# Tuning an antibody Fv against Tim50

The target is mitochondrial import inner membrane translocase subunit Tim50 from Dictyostelium discoideum: PGGKKYTLVIDIDALTEITKTSKYPTLYKRAGLDFFLDHLRKDYEIYLYFNGNIPQNKYEQLQFKIDTNGKYFTGLLYPETGIKERNQFSKKIEMLDRDPSKVIFIDAASPYDHPNVINIGKFKSNSKDKLLIELLPVLESF

The starting Fv pairs a heavy chain (HC) with a light chain (LC): VH: EVQLVESGGGLVQPGGSLRLSCAASGFTFSSYSMNWVRQAPGKGLEWVSYISSSGSYIYYADSVKGRFTISRDNAKNSLSLQMNSLRDEDTAVYYCARETIDWDSYGFDYWGQGTTVTVSS VL: DIQMTQSPSSVSASVGDRVTITCRASQGISSWLAWYQQKPGKAPKFLIYAASSLQSGVPSRFSGSGSGTDFTLTISSLQPEDFATYYCQQAHRFPYTFGGGTKVEIK

In silico complex, binder last:
């Protein structure tokens, strides 16, 4: 679609942590997030995945905090209401009309095992890991 | 103080149209998602429609999808509901409701007084 | 759609009674549940958010509990001003849905 080679679906918990210190949440970005998304959007369609714990009325606010100018994400994905997340990859692919072999899912903490799923762990705001930057050469080699 | 005032209700025949308005004051309207909720006589509350603060996200109840159109004008602090192809079952008091913006607060913290729509042949 | 089943549909009670109202979601909604109080001829009043947190100005005799699918609203000692209809509402997914309401009446 749009001539891009691959589709990337990224769990929001792999990119950010939301910490509530009052009525107003603070969103912390994983190290290198903006660089990561800006580089990959050139060759990838990128979908932001909202896991089942995030209410739908928060999606606009969260998307805006991550992608203020609307330049990173092709769209949003989320599980159907009431669907258990054990088979998340299959359900996410059904929501896209795409070749499954060209869809890569970056997941935060799923026990889900699939060759197209890359688990990089949930981001915690006190972490200084460089996992997003380290993943770039892998994703760009495709 | 936060105020929401609905207007535009009235008596209409089946198949007719009405446009409801909700005037907002006492808060930064453009920061809040807004909802329409209705209540048929002697019945419970039924959610009708949602519009996000920017207007970019819009959702409808299945019972009104394709017939009702929610919109907002953030420069004029107004919320609107265009209701077309009205049916007897649309008879209700219609409330506009402000959705909380606090992360941990989930609900409609301010409601207008309601405006009555009666659809009768 | 997430169906919200509220019970009982009505309860007769006296001032000072403990009243418990239940709300059941057809699917898990975590804690994304609100409770409202509505008196005749008035708009609903927001009572409880996040299943258990009291809105500002709500008396402490009101409490909420639950997570997942089963939720309760409790009035520990009913007061004259508490005779009203109570509604639960899920805010997890669109379409938002309300329970059918519970009317609390004077015995």
């Amino acid at each position: 679609p749009g001539g891009k080679k691959y589709t990337l679906v990224i769990d929001i918990d792999a990119l950010t942590e939301i910490t509530k210190t009052s009525k107003y949440p603070t969103l912390y970005k994983r190290a290198g997030l903006d660089f990561f998304l800006d580089h990959l959007r050139k060759d990838y369609e990128i979908y932001l995945y909202f896991n089942g714990n995030i209410p739908q009325n928060k999606y606009e606010q969260l998307q805006f905090k991550i992608d203020t100018n609307g330049k990173y994400f092709t769209g949003l994905l989320y599980p159907e209401t009431g669907i258990k997340e054990r088979n998340q990859f299959s359900k996410k692919i059904e929501m896209l009309d795409r070749d499954p072999s060209k869809v890569i899912f970056i997941d935060a903490a799923s026990p889900y095992d699939h060759p197209n799923v890359i688990n990089i762990g949930k981001f915690k705001s006190n972490s200084k890991d460089k996992l997003l930057i380290e993943l770039l050469p892998v994703l760009e080699s495709f | 103080e936060v105020q929401l005032v609905e207007s535009g209700g009235g008596l209409v025949q089946p198949g007719g149209s009405l446009r409801l308005s909700c005037a907002a004051s006492g808060f930064t309207f453009s920061s809040y998602s807004m909802n329409w909720v209705r209540q048929a006589p002697g019945k419970g509350l039924e959610w009708v429609s949602y519009i996000s603060s920017s207007g970019s996200y819009i959702y409808y109840a299945d019972s009104v999808k394709g017939r009702f159109t929610i919109s907002r004008d953030n420069a004029k602090n107004s919320l609107s509901l265009q209701m077309n192809s009205l049916r007897d079952e649309d008879t209700a008091v219609y409330y506009c409701a402000r959705e909380t913006i606090d992360w941990d607060s989930y609900g409609f913290d301010y409601w207008g007084q309601g405006t009555t729509v009666t659809v009768s042949s | 759609d997430i169906q919200m089943t509220q019970s009982p549909s009505s309860v007769s009670a006296s001032v000072g009674d403990r009243v418990t109202i239940t709300c059941r979601a057809s699917q898990g909604i975590s804690s994304w549940l609100a409770w409202y109080q509505q008196k005749p001829g008035k708009a609903p009043k927001f009572l409880i958010y996040a299943a258990s947190s009291l809105q500002s100005g709500v008396p402490s005799r009101f409490s909420g509990s639950g997570s997942g699918t089963d939720f309760t609203l409790t009035i520990s000692s009913l007061q004259p001003e508490d005779f009203a209809t109570y509604y639960c509402q899920q805010a997890h997914r669109f379409p938002y849905t309300f329970g059918g309401g519970t009317k609390v009446e004077i015995k």

The site centres on a Tim50 loop, N51 to P55, and the following helix, Q56 to F64. The LC meets the loop and the start of the helix, while the HC lies along the helix and reaches toward target P25.

All structures and binding outcomes here are predictions from a modelled interface, not measurements. Numbering is sequential along each chain rather than following an antibody scheme. Antibody residues carry HC or LC, and unprefixed residues belong to Tim50. Each variant is compared with its parent, the best design so far.

## Variant 1: LC Q27T/H92T

LC Q27 rests against T81 and G82 and hydrogen-bonds to the G82 backbone. LC H92 bonds to the backbones of G52 and Q56.

The pair is predicted to be neutral, so the parent stays. LC T27 only grazes T81, while LC T92 trades the G52 bond for packing on P55. The Q56 bond survives, as it uses only main-chain atoms. New contacts, including HC Y106 on P55, may offset the lost bonds.

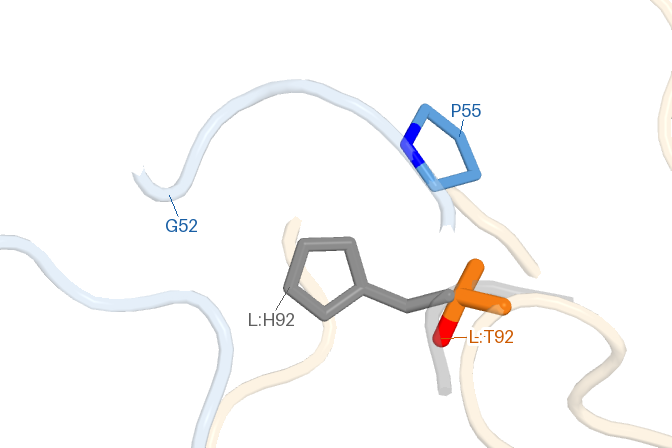
LC H92T beside G52 and P55, with the old side chain gray, the new one orange and target residues blue. Each close-up shows one of several predicted models, with close polar atoms joined by dashes; the description keeps to bonds found in a majority of the models.

## Variant 2: LC S30Y/H92N

LC S30 has no stable contact with Tim50, whereas LC H92 bonds to G52 and Q56.

This variant ranks higher and becomes the parent. LC Y30 lies against G52 and N53, and LC N92 keeps only the main-chain bond to Q56. Glycine leaves the backbone exposed to an aromatic ring, which may explain the gain, although neither substitution is tested alone.

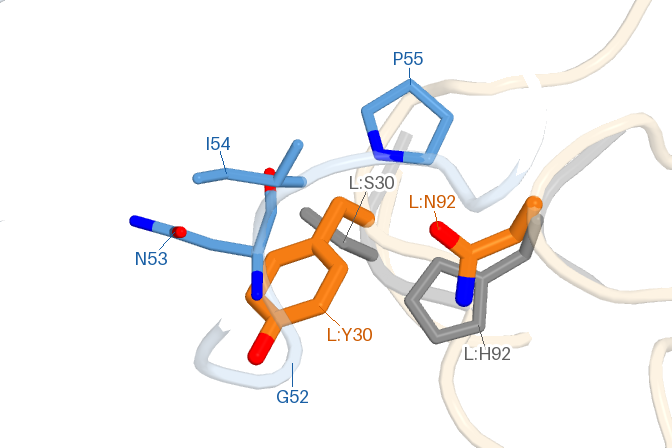
LC S30Y/H92N with target G52, N53, I54 and P55.

## Variant 3: HC S33N/F108M/Y110V

None of the three original residues touches the target consistently.

The ranking hardly moves, and the substitutions are set aside. HC N33 brushes N57 and E60, while HC M108 and HC V110 stay out of contact. Small gains and losses elsewhere appear to cancel.

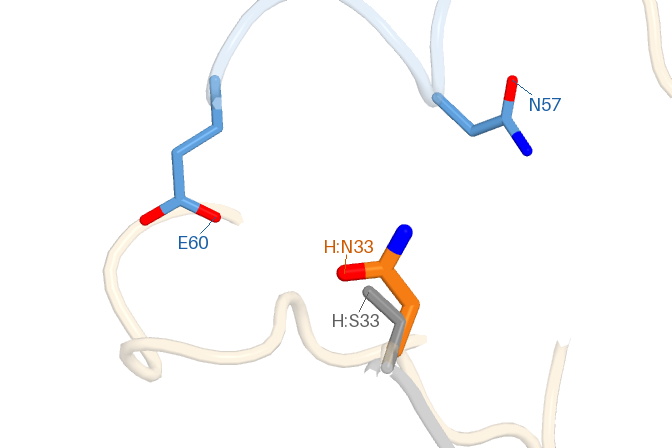
HC S33N with target N57 and E60.

## Variant 4: HC S52K and LC W32V/R93S

HC S52 hydrogen-bonds to E60, LC W32 packs against P55, and LC R93 lightly touches Q56, Y78, P79 and T81.

The combination is predicted to be strongly deleterious and is dropped. No reliable bound arrangement emerges, so the new contacts are unknown. Lysine may be too long for the serine's place despite its complementary charge, and both LC substitutions remove bulk that could support the interface.

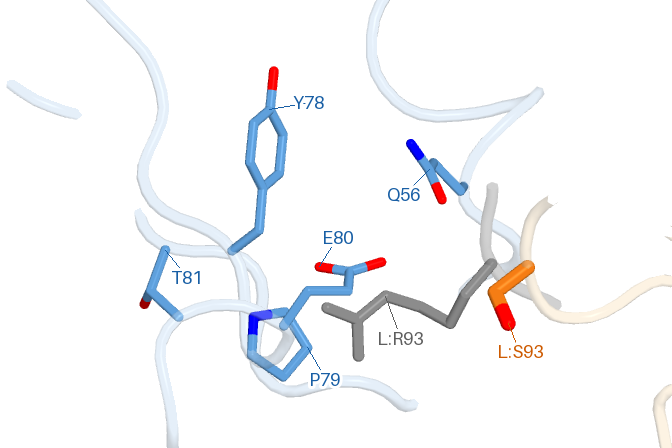
LC R93S with target Q56, Y78, P79, E80 and T81.

## Variant 5: HC D102Q/W103L/D104K

In CDR-H3, HC D102 bonds through its backbone to K58, and HC D104 grazes K20. HC W103 nestles among I18, P25, K58 and L62.

This variant ranks far lower and is discarded. It too cannot be placed on the target with confidence. Leucine probably cannot span the surface that tryptophan covers, and making the loop more positive near target lysines may add repulsion.

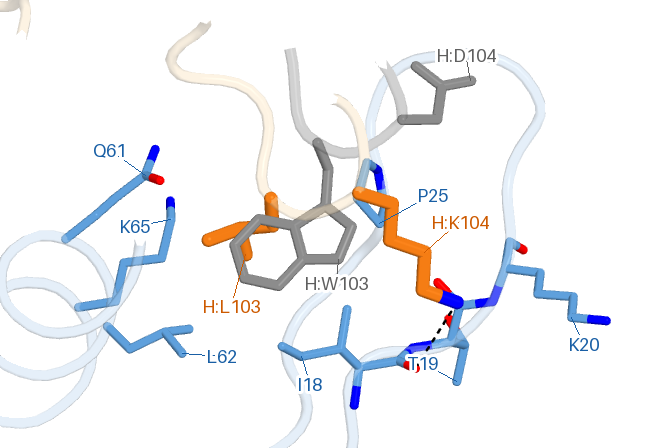
HC W103L/D104K with target I18, T19, K20, P25, Q61, L62 and K65.

## Variant 6: HC F108M/Y110V and LC N92H

HC F108 and HC Y110 make no lasting target contact, and LC N92 has only its main-chain bond to Q56.

The set is expected to help and is carried forward. The restored LC H92 bonds to the G52 backbone and leans on P55, while HC Y50 replaces HC E99 in packing against N57. Histidine offers the only direct new contacts among the three, but the HC pair may contribute by shaping CDR-H3.

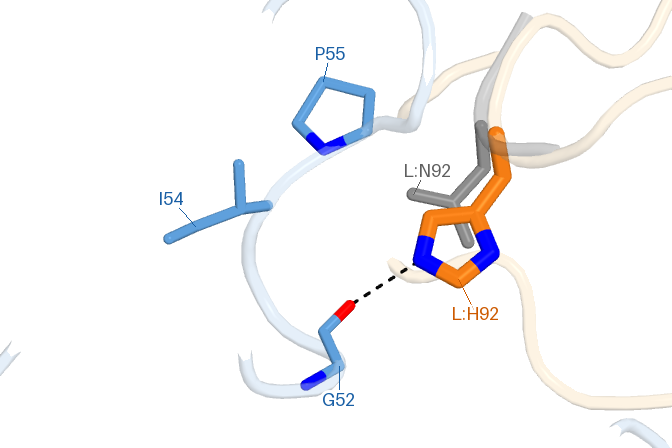
LC N92H with target G52, I54 and P55.

## Variant 7: HC S33N and LC Y30R

HC S33 has no regular partner, while LC Y30 covers G52 and N53.

The pair is expected to hurt, and the parent is kept. LC R30 packs against N53 and bonds to it, but does not cover G52. LC W32 and LC H92 lose their bonds to the backbones of N53 and G52, and HC N33 only skims the helix. A looser fit on the target loop is the likely cost.

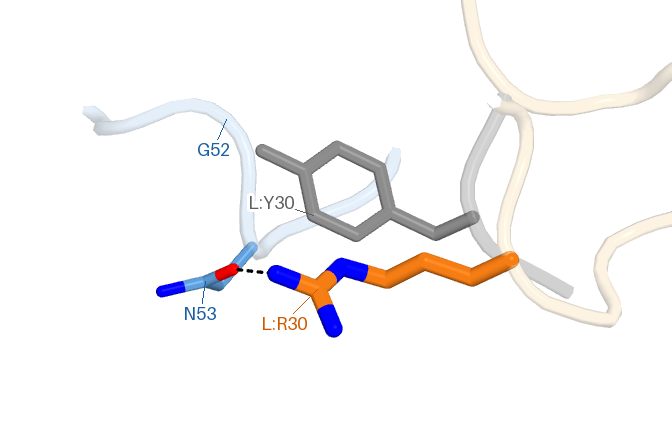
LC Y30R with target G52 and N53.

## Variant 8: HC S33N/S53Y and LC H92N

HC S33 is unengaged, HC S53 just reaches E60, and LC H92 contacts G52, P55 and Q56.

The predicted effect is neutral, leaving the parent in place. HC N33 bonds to the N57 backbone and HC Y53 packs against E60, but LC N92 gives up G52 and P55. Gains on the helix may balance losses on the loop.

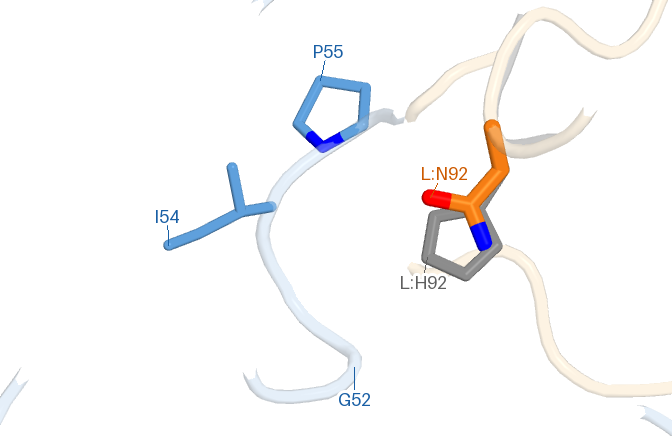
LC H92N with target G52, I54 and P55.

## Variant 9: HC S33H

HC S33 sits near the helix without a steady contact.

Histidine ranks level with serine and is not adopted. It only grazes N57 and E60, which suggests that the extra bulk finds little to grip.

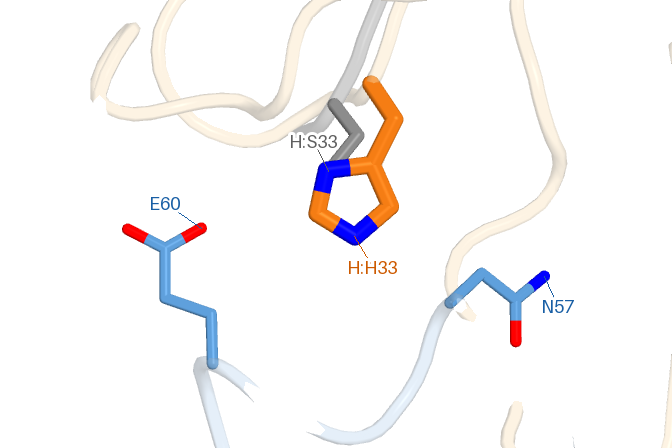
HC S33H with target N57 and E60.

## Variant 10: HC S33N/Y50R and LC H92N

HC S33 lacks a partner, HC Y50 rests on N57, and LC H92 engages G52, P55 and Q56.

The set is predicted to be neutral and is not retained. HC R50 bonds to the N57 backbone, while LC Y96 loses its own bond to N57. HC N33 makes only glancing contact, and LC N92 keeps just Q56. The changes appear to exchange contacts without a net benefit.

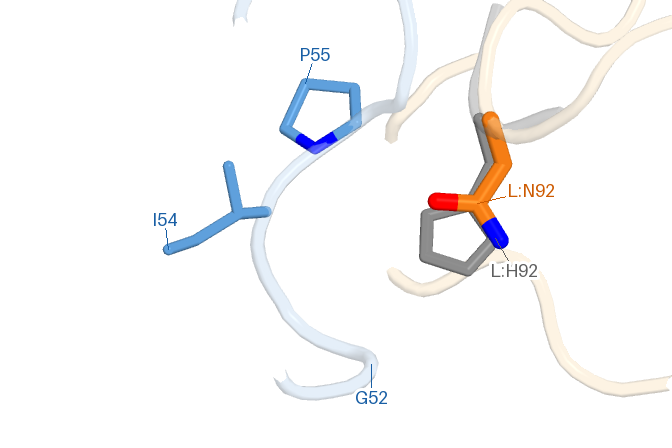
LC H92N beside target G52, I54 and P55.

## Variant 11: LC W32T

LC W32 hydrogen-bonds to the N53 backbone and lies against P55.

The variant ranks about the same, so tryptophan stays. LC T32 loses the bond but still packs against P55, suggesting that neither the large ring nor its bond is essential in this parent.

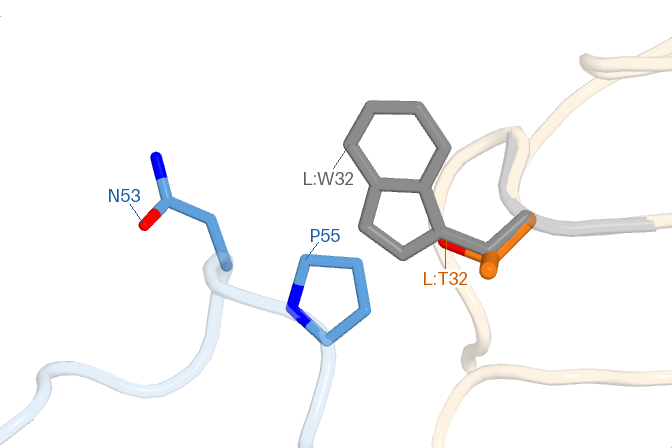
LC W32T with target N53 and P55.

## Variant 12: HC S53Y/I58T and LC A91Y

HC S53 brushes E60, HC I58 has no persistent target contact, and the LC A91 backbone bonds to N57.

The combination is predicted to be beneficial and becomes the parent. HC Y53 packs against E60, HC T58 stays out of contact, and LC Y91 skims P55, Q56 and N57. The ring on E60 may help, but it also appears in the neutral variant 8, and several N57 contacts are lost here. The contacts do not fully explain the gain.

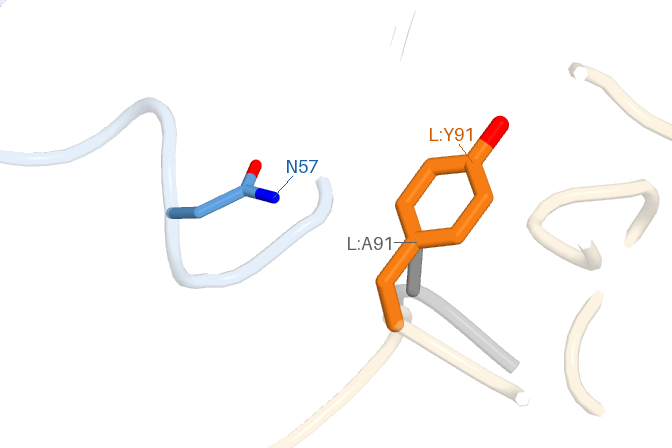
LC A91Y with target N57.

## Variant 13: LC F94Y

LC F94 packs against Q56 and N57, and its backbone bonds to Q56.

Tyrosine ranks lower and is rejected. It keeps the same contacts, but LC Y96 loses its bond to N57 and HC Y57 leaves L76, while a few contacts form elsewhere. The added hydroxyl may unsettle neighbouring residues, though the cause is uncertain.

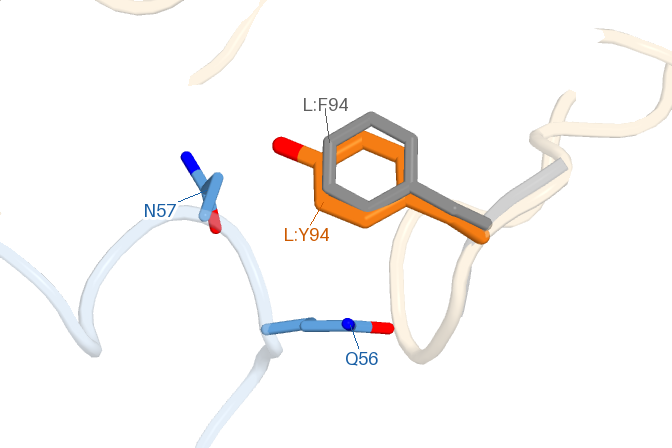
LC F94Y with target Q56 and N57.

## Variant 14: LC W32Y

In this parent, LC W32 still bonds to the N53 backbone and covers P55.

The substitution is expected to make little difference, and the parent stands. LC Y32 reproduces both contacts, probably because it also combines a flat ring with a hydrogen-bond donor.

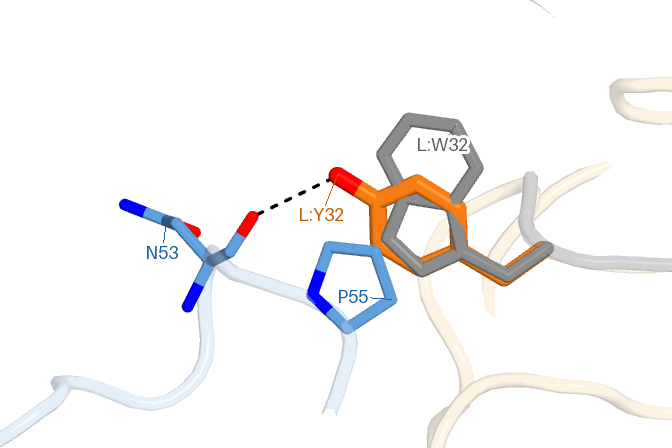
LC W32Y with target N53 and P55.

## The resulting design

Variant 12 is the best overall and ranks far above the start in predicted binding. It carries HC S53Y/I58T/F108M/Y110V and LC S30Y/A91Y, and its interface is modelled with moderate confidence.

Its sequence is: VH: EVQLVESGGGLVQPGGSLRLSCAASGFTFSSYSMNWVRQAPGKGLEWVSYISYSGSYTYYADSVKGRFTISRDNAKNSLSLQMNSLRDEDTAVYYCARETIDWDSYGMDVWGQGTTVTVSS VL: DIQMTQSPSSVSASVGDRVTITCRASQGIYSWLAWYQQKPGKAPKFLIYAASSLQSGVPSRFSGSGSGTDFTLTISSLQPEDFATYYCQQYHRFPYTFGGGTKVEIK

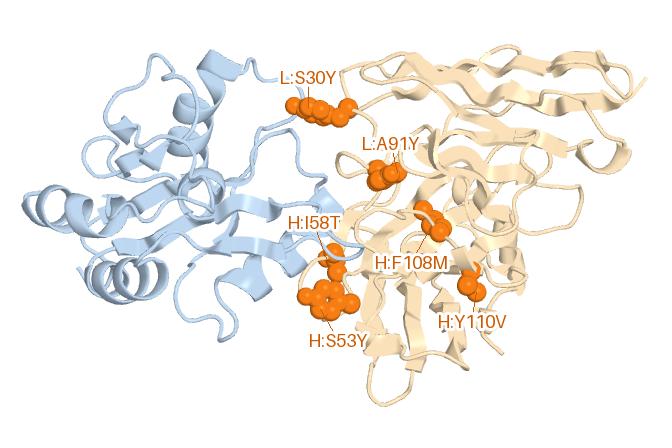
The final complex, with Tim50 pale blue, the Fv pale orange and side chains that differ from the start as orange spheres.

## What Tim50 wants from a binder

On the G52 to P55 loop, the predictions favor ring packing and bonds to the exposed backbone. Tyrosine suits LC 30, where a variant carrying arginine ranks lower. Histidine at LC 92 reaches G52, although asparagine is tolerated in combination. LC 32 accepts tryptophan, tyrosine or threonine, all of which touch P55.

Along the helix, the models favor phenylalanine over tyrosine at LC 94, against Q56 and N57, with HC Y59 and LC Y96 supplying hydrogen bonds. In the best design, E60 meets small hydroxyl side chains at HC 52 and HC 54 and tyrosines at HC 53 and HC 57. Enlarging HC 33 brings no evident benefit. In CDR-H3, HC W103 spans P25, K58, Q61 and L62, while HC D102 forms a salt bridge with K23.

The predictions argue most strongly against two combinations: shrinking HC W103 while removing its acidic neighbours, and placing lysine at HC 52 while shrinking LC W32 and LC R93. In neither case is a single substitution shown to be responsible.